Shaping an antibody Fv against a bacterial acylphosphatase

The target is a bacterial acylphosphatase, a small enzyme that hydrolyses acyl phosphates. The site of interest runs from the end of a helix, through a loop, into a strand.

Target sequence: MKAIRLTISGRVQNVGYRRWFENQANKLGVKGYVKNLDTGDVEALVIGEETTLNILIEHGYIGPLRAEVQNIQQKEIVQFIEYTDFKMLR

Starting Fv: VH: QVELVQSGAEVKKPGESLKISCKGSGYNTKYMVIGWVRQAPGKGLEWMGEIRFKDLKIEYSPSFQGQVTISADKSISTAYLQWSSLKASDTAMYYCARIKPLINIPQYWGQGTLVTVSS VL: DIALTQPASVSGSPGQSITISCTGTSSDVVNINLVSWYQQHPGKAPKLMIYEASKRYSGVSNRFSGSKSGNTASLTISGLQAEDEADYYCSSYDYILKLTVFGGGTKLTVL

Modelled complex:
Amino acid sequence: MKAIRLTISGRVQNVGYRRWFENQANKLGVKGYVKNLDTGDVEALVIGEETTLNILIEHGYIGPLRAEVQNIQQKEIVQFIEYTDFKMLR
Amino acid sequence: QVELVQSGAEVKKPGESLKISCKGSGYNTKYMVIGWVRQAPGKGLEWMGEIRFKDLKIEYSPSFQGQVTISADKSISTAYLQWSSLKASDTAMYYCARIKPLINIPQYWGQGTLVTVSS
Amino acid sequence: DIALTQPASVSGSPGQSITISCTGTSSDVVNINLVSWYQQHPGKAPKLMIYEASKRYSGVSNRFSGSKSGNTASLTISGLQAEDEADYYCSSYDYILKLTVFGGGTKLTVL
Repeated sequence: MKAIRLTISGRVQNVGYRRWFENQANKLGVKGYVKNLDTGDVEALVIGEETTLNILIEHGYIGPLRAEVQNIQQKEIVQFIEYTDFKMLR
Repeated sequence: QVELVQSGAEVKKPGESLKISCKGSGYNTKYMVIGWVRQAPGKGLEWMGEIRFKDLKIEYSPSFQGQVTISADKSISTAYLQWSSLKASDTAMYYCARIKPLINIPQYWGQGTLVTVSS
Repeated sequence: DIALTQPASVSGSPGQSITISCTGTSSDVVNINLVSWYQQHPGKAPKLMIYEASKRYSGVSNRFSGSKSGNTASLTISGLQAEDEADYYCSSYDYILKLTVFGGGTKLTVL
């Protein structure tokens, strides 16, 4: 089990990205959250098996039709709170 | 902004080879999928096949398998459509279109490349 | 086999509403809920108008609407205008071919 914090940049707010990402995470059984940042970026915390997280991150570069992802910064989190689901936050 | 720019119009004779191009720009071109679409004069749109830039995987429509070659150069974000021996029936407008993986909707289109094959 | 069937032509007068149908062969081949609609003027590339059956793409007039019923998607153009005269294509993903497919196209004439 690994935890990675993602900072997702590009045309990613107000285009349905968080809901799309939440759906992808739930299909893959990944736990954590996704939320908008005041910077215009999207932040996600993703917790799961490394190979599964890599798939989710690749899906994260795609996004919904109206999104255009420029970059995803990744930071591994060594100590993290357990999550029982994956949720879109406000 | 996402753009697709195609190579210019071509006038060829039957039996000649041809390679036309579609260069993508804008967000994250290394994950794009480029499809090729044929439109014969006065006819509808025909999906010819597509190439996924991430791994260069190619899918051909059955009608075009073995009839054309689709390829790409990832380093310049460019897809290609090529014929080893043109026929008069290859006369058509050829579009490229950018598709998002998983969503499978052609969203952005090139301006088209008119190919004319005549004796 | 044609996975998506459209009428060859439709016509209407300025100010009227018209509807173009797009019927799938079966739900196992094409998911009608994921149909897109394209407008194509002569000599121009197709333009995405509607996606996921009913969602309007950015910059598309609200005179264009999409709907579905059973295995048929419909594009409705209200307040018909001369510039709406074009060819219209429905499109979706063919799950047998694993590729995008187009309907045969519908020529809209504005009388």

Nothing here is measured at the bench: every structure and every outcome is a computed prediction. Numbering is sequential along each chain. Binder residues are labelled VH or VL, and unlabelled residues belong to the target.

At the start, the target helix meets VH Lys54, which forms a salt bridge with Glu58, and VH Tyr31, which lies against Tyr61. From CDR-H3, VH Pro101 and VH Leu102 cover Ile62, while VH Lys100 and VH Gln107 hydrogen-bond to the target backbone. Side chains from both binder chains surround Leu65 in the loop. Each candidate is built on, and compared with, the best design so far, called the baseline.

The first candidate, VH p.Asn28Leu in CDR-H1, underperforms the baseline in silico. The asparagine only grazes Tyr61 and Val69, whereas leucine rests against Tyr61. The added nonpolar contact looks reasonable and does not explain the loss. The change is dropped.

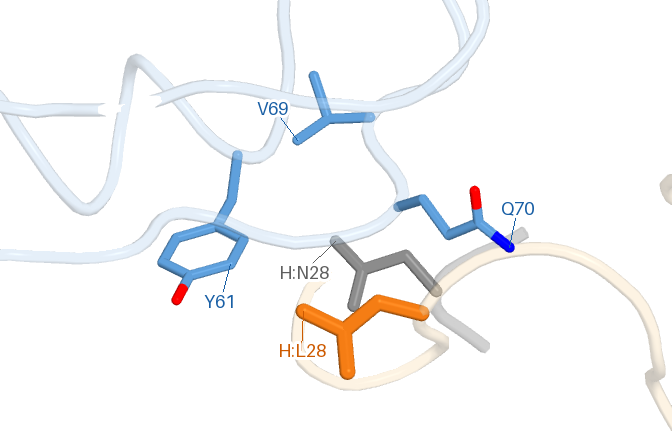
VH p.Asn28Leu, with the old side chain in gray, the new one in orange, and target Tyr61, Val69 and Gln70 in blue. Throughout, dashed lines are the polar contacts of just the one model drawn; some don't hold up in repeat predictions, and the text doesn't count them.

VH p.Gln107Val, in CDR-H3, underperforms by a wide margin in silico and is discarded. Glutamine both lies against Leu65 and hydrogen-bonds to its backbone; with valine, the complex cannot be placed reliably. A short nonpolar side chain cannot make that bond, which plausibly accounts for the damage.

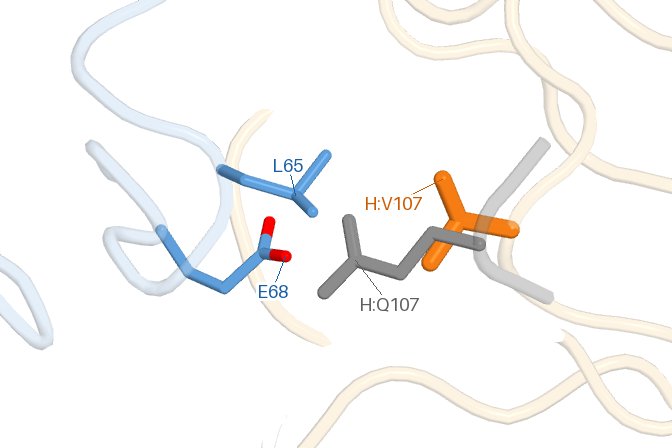
VH p.Gln107Val beside target Leu65 and Glu68.

Pairing VH p.Asn28Tyr with the framework change VL p.Tyr51Ala gives a candidate that underperforms in silico. In the baseline, VH Asn28 brushes Tyr61 and Val69, and VL Tyr51 leans on Leu65. The new arrangement is too uncertain to read contacts from. Losing the ring beside Leu65 may hurt, but so may the bulk added in CDR-H1, and neither change is kept.

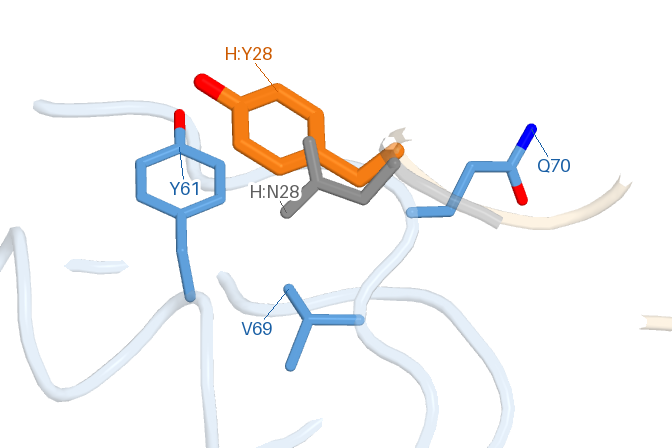
VH p.Asn28Tyr near target Tyr61, Val69 and Gln70.

Next come VH p.Tyr27Val in CDR-H1 and VL p.Lys55Glu in CDR-L2, which together outperform the baseline in silico. The smaller valine sits against Glu68 and Gln70 just as tyrosine does, so the ring seems dispensable. VL position 55 reverses its charge without a lasting target contact in either form. A longer-range electrostatic effect is conceivable, but neither change can be credited alone. Both enter the baseline.

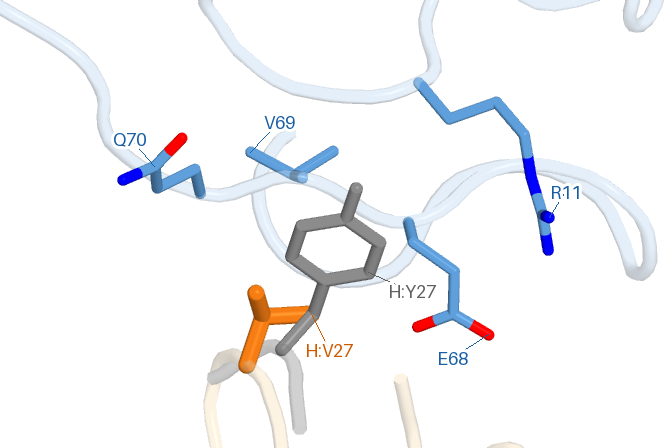
VH p.Tyr27Val with target Arg11, Glu68, Val69 and Gln70.

With VH p.Tyr31Phe in CDR-H1, the design underperforms in silico. Both rings lie against Tyr61, so the contacts show no cause. Since only the hydroxyl differs, that polar group appears to be useful, and tyrosine stays.

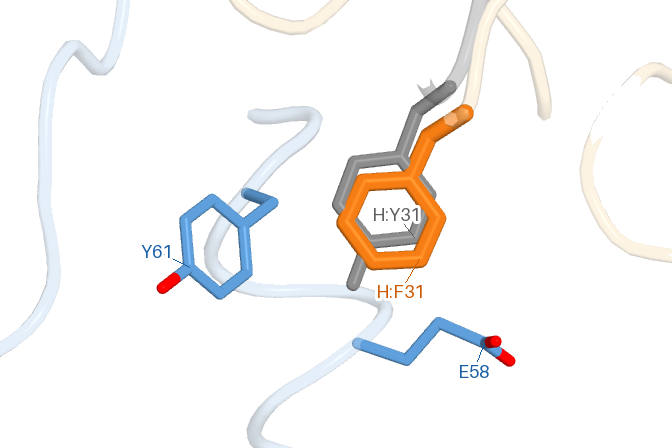
VH p.Tyr31Phe facing target Glu58 and Tyr61.

The candidate carrying VH p.Gly26Val in CDR-H1 and VL p.Val29Ser in CDR-L1 outperforms the baseline in silico. Neither position holds a contact with the target before or after, yet the interface shifts. Glu58 gains a salt bridge from VH Lys30 and a hydrogen bond from VH Tyr31. Meanwhile, packing is lost between VH Val27 and Glu68, VH Asn28 and Tyr61, and VH Ile103 and Pro64. CDR-H1 may be settling into a shape that serves Glu58 better, though which change is responsible is unknown. Both are carried forward.

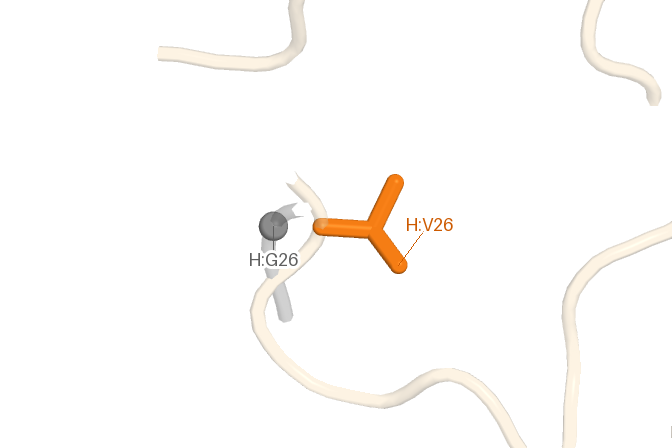
VH p.Gly26Val, with no target residue close enough to draw.

VH p.Tyr31Leu underperforms this new baseline in silico. Leucine keeps the contact with Tyr61 and adds Ile62, but gives up the tyrosine's packing and hydrogen bond with Glu58. The VH Lys30 salt bridge goes too. VH Ile103 closes onto Pro64 and Leu65, but the nonpolar gains apparently do not repay the losses at Glu58, and the baseline stands.

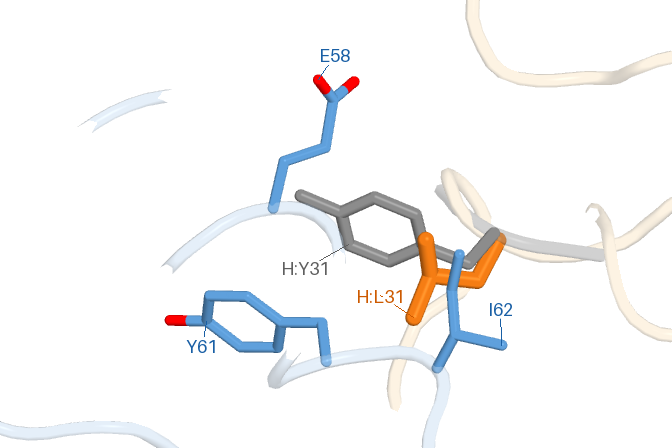
VH p.Tyr31Leu among target Glu58, Tyr61 and Ile62.

Combining VH p.Tyr108Trp in CDR-H3 with VL p.Ser58Asn in CDR-L2 also underperforms in silico. Either aromatic ring only skims Glu68, while asparagine turns the serine's faint contact with Arg66 into a hydrogen bond. VH Ile103 again gains Pro64 and Leu65. However, Glu58 loses its bonds to VH Lys30 and VH Tyr31, which may outweigh the additions. The pair is set aside.

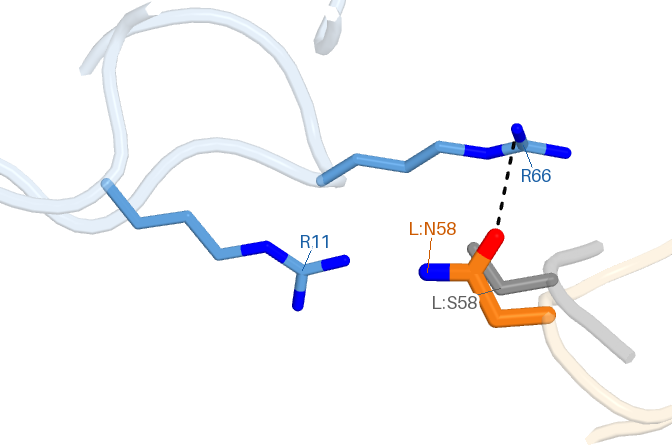
VL p.Ser58Asn near target Arg11 and Arg66.

When VH p.Ile99Val in CDR-H3 accompanies the reversion VL p.Glu55Lys, the candidate underperforms in silico. Neither position engages the target consistently in either form. Elsewhere, VH Ile103 gains Leu65 and VH Lys30 loses its bridge to Glu58. The effect is presumably indirect and cannot be assigned to one change, and both are dropped.

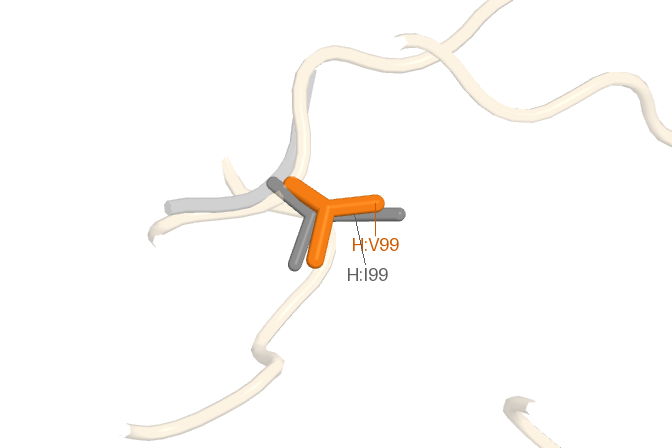
VH p.Ile99Val, with no target residue within drawing range.

VL p.Asn33Asp, in CDR-L1, roughly matches the baseline in silico. Neither the amide nor the acid has a stable target partner, which fits a neutral result. VH Lys100 picks up a hydrogen bond to the Leu65 backbone without evident benefit, and the change is not adopted.

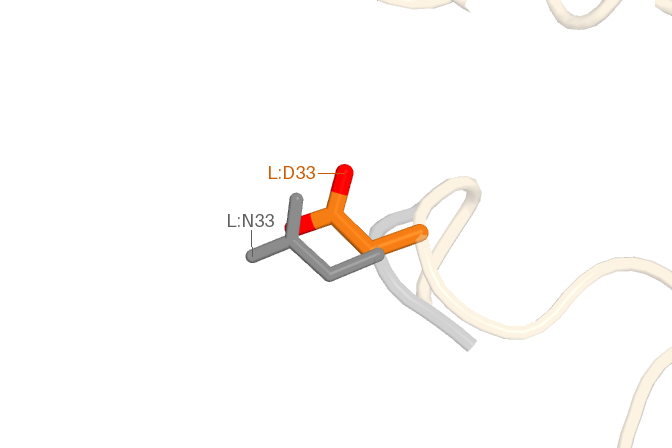
VL p.Asn33Asp, with no target residue near enough to show.

Two CDR-H3 changes, VH p.Ile103Thr and VH p.Tyr108Thr, jointly underperform by a large margin in silico. In the baseline, the isoleucine lightly touches Trp20, Ile62, Gly63 and Leu65, and the tyrosine just reaches Glu68. With two threonines, no dependable docking emerges. One or both larger side chains may support the shape of CDR-H3 despite their slight contacts, and both remain.

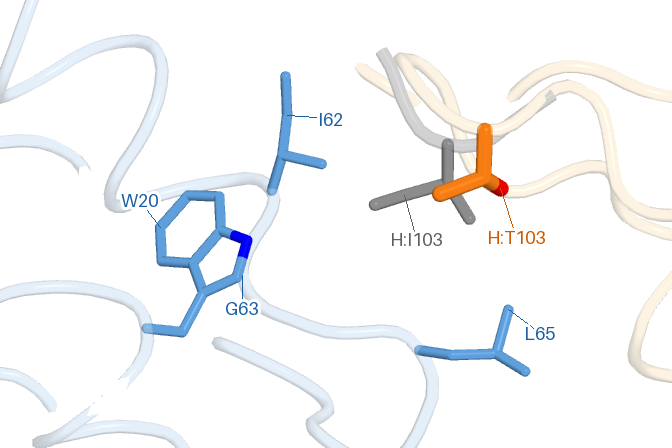
VH p.Ile103Thr with target Trp20, Ile62, Gly63 and Leu65.

The candidate with VH p.Tyr31Arg and the CDR-H3 change VH p.Ile105Leu underperforms heavily in silico. Arginine stays against Tyr61 and replaces the tyrosine's hydrogen bond and packing at Glu58 with a salt bridge, while leucine firms up a marginal contact with Leu65. VH Lys30, though, loses its own bridge to Glu58. Positive charges may be crowding one carboxylate, but the leucine could also be at fault. Neither is retained.

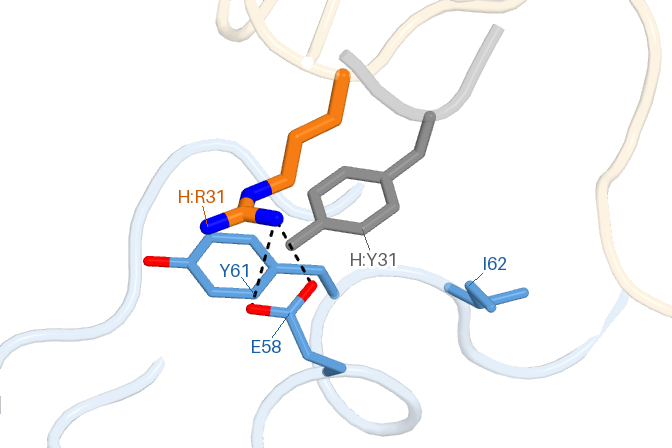
VH p.Tyr31Arg beside target Glu58, Tyr61 and Ile62.

On its own, VH p.Ile99Thr outperforms the baseline in silico and is carried forward. Neither side chain makes a persistent target contact, but VH Ile103 now presses on Pro64 and Leu65, and VH Ile105 on Leu65, with no loss at Glu58. Threonine may let CDR-H3 seat more closely against the target loop. The similarly sized valine appears only alongside another change, so the roles of size and polarity remain unresolved.

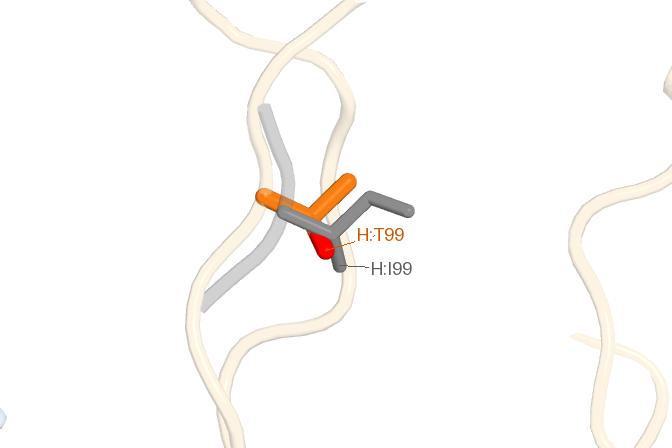
VH p.Ile99Thr, with no target residue close enough to appear.

VH p.Tyr31Ile together with VL p.Tyr51Trp underperforms the updated baseline in silico. Isoleucine contacts Tyr61 and Ile62 but abandons Glu58, while tryptophan covers Leu65 as the VL tyrosine does. VH Asn28 also gains packing against Tyr61. The missing hydrogen bond to Glu58 is a likely cost, as with leucine, although the tryptophan's share is unknown. The baseline is unchanged.

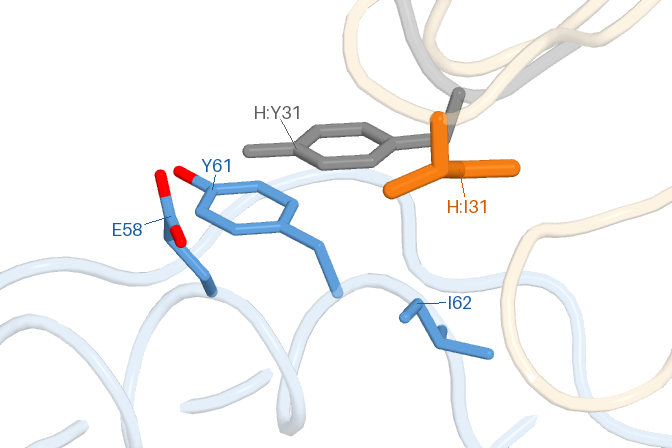
VH p.Tyr31Ile near target Glu58, Tyr61 and Ile62.

With VH p.Lys54Thr in CDR-H2 and VH p.Arg98Lys in CDR-H3, the design greatly underperforms in silico. Lysine at VH position 98 preserves the arginine's salt bridge to Glu68, but threonine at VH position 54 forfeits the bridge to Glu58. VH Tyr31 also loses its hydrogen bond and packing there, while VH Lys100 gains a bond to the Leu65 backbone. The losses at Glu58 are the likeliest cause, though the changes are not tested separately. Both are rejected.

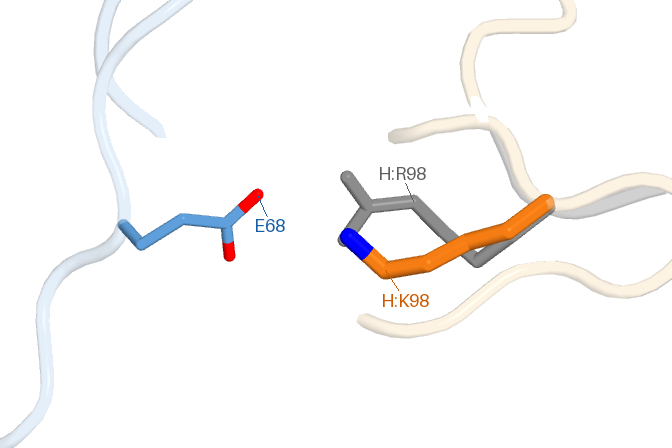
VH p.Arg98Lys facing target Glu68.

The best design overall carries VH p.Gly26Val, p.Tyr27Val and p.Ile99Thr, with VL p.Val29Ser and p.Lys55Glu. It far outperforms the starting Fv in silico, and its interface is predicted with confidence.

Final Fv: VH: QVELVQSGAEVKKPGESLKISCKGSVVNTKYMVIGWVRQAPGKGLEWMGEIRFKDLKIEYSPSFQGQVTISADKSISTAYLQWSSLKASDTAMYYCARTKPLINIPQYWGQGTLVTVSS VL: DIALTQPASVSGSPGQSITISCTGTSSDSVNINLVSWYQQHPGKAPKLMIYEASERYSGVSNRFSGSKSGNTASLTISGLQAEDEADYYCSSYDYILKLTVFGGGTKLTVL

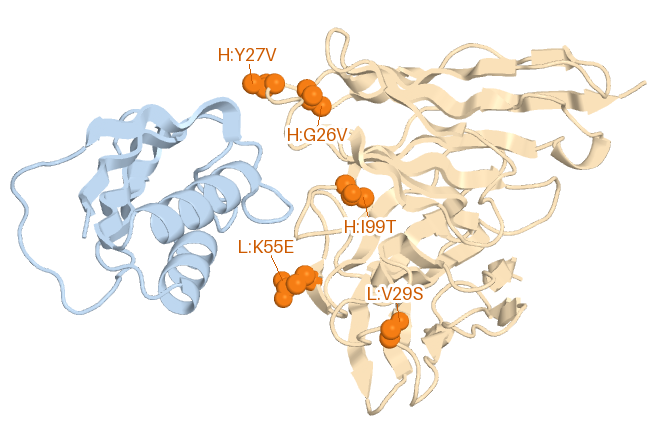
The whole final complex, with the target in pale blue, the binder in pale orange, and side chains that differ from the start as orange spheres.

At the target helix, the predictions favor polar partners for Glu58: a lysine at VH position 54 and a tyrosine at VH position 31, which can hydrogen-bond to the acid while lying against Tyr61. Nonpolar VH Pro101 and VH Leu102 cover Ile62, with the leucine also reaching His59.

Along the target loop, they favor long hydrogen-bond donors that reach the backbone: VH Lys100 for Ile62, Pro64 and Ala67, and VH Gln107 for Leu65. The Leu65 side chain suits a nonpolar and aromatic enclosure of VH Ile103, VH Ile105, VL Tyr51 and VL Tyr57. Toward the strand, Glu68 takes a positive charge from VH Arg98 and packing from VH Val2, while a compact VH Val27 suffices at Gln70.

For predicted binding, avoid replacing VH Tyr31, putting a short nonpolar residue at VH position 107, adding bulk at VH position 28, shrinking VH Ile103 and VH Tyr108 together, or gaining contacts at the expense of Glu58. The predictions instead favor keeping these anchors and adjusting the residues behind them, as at VH position 99.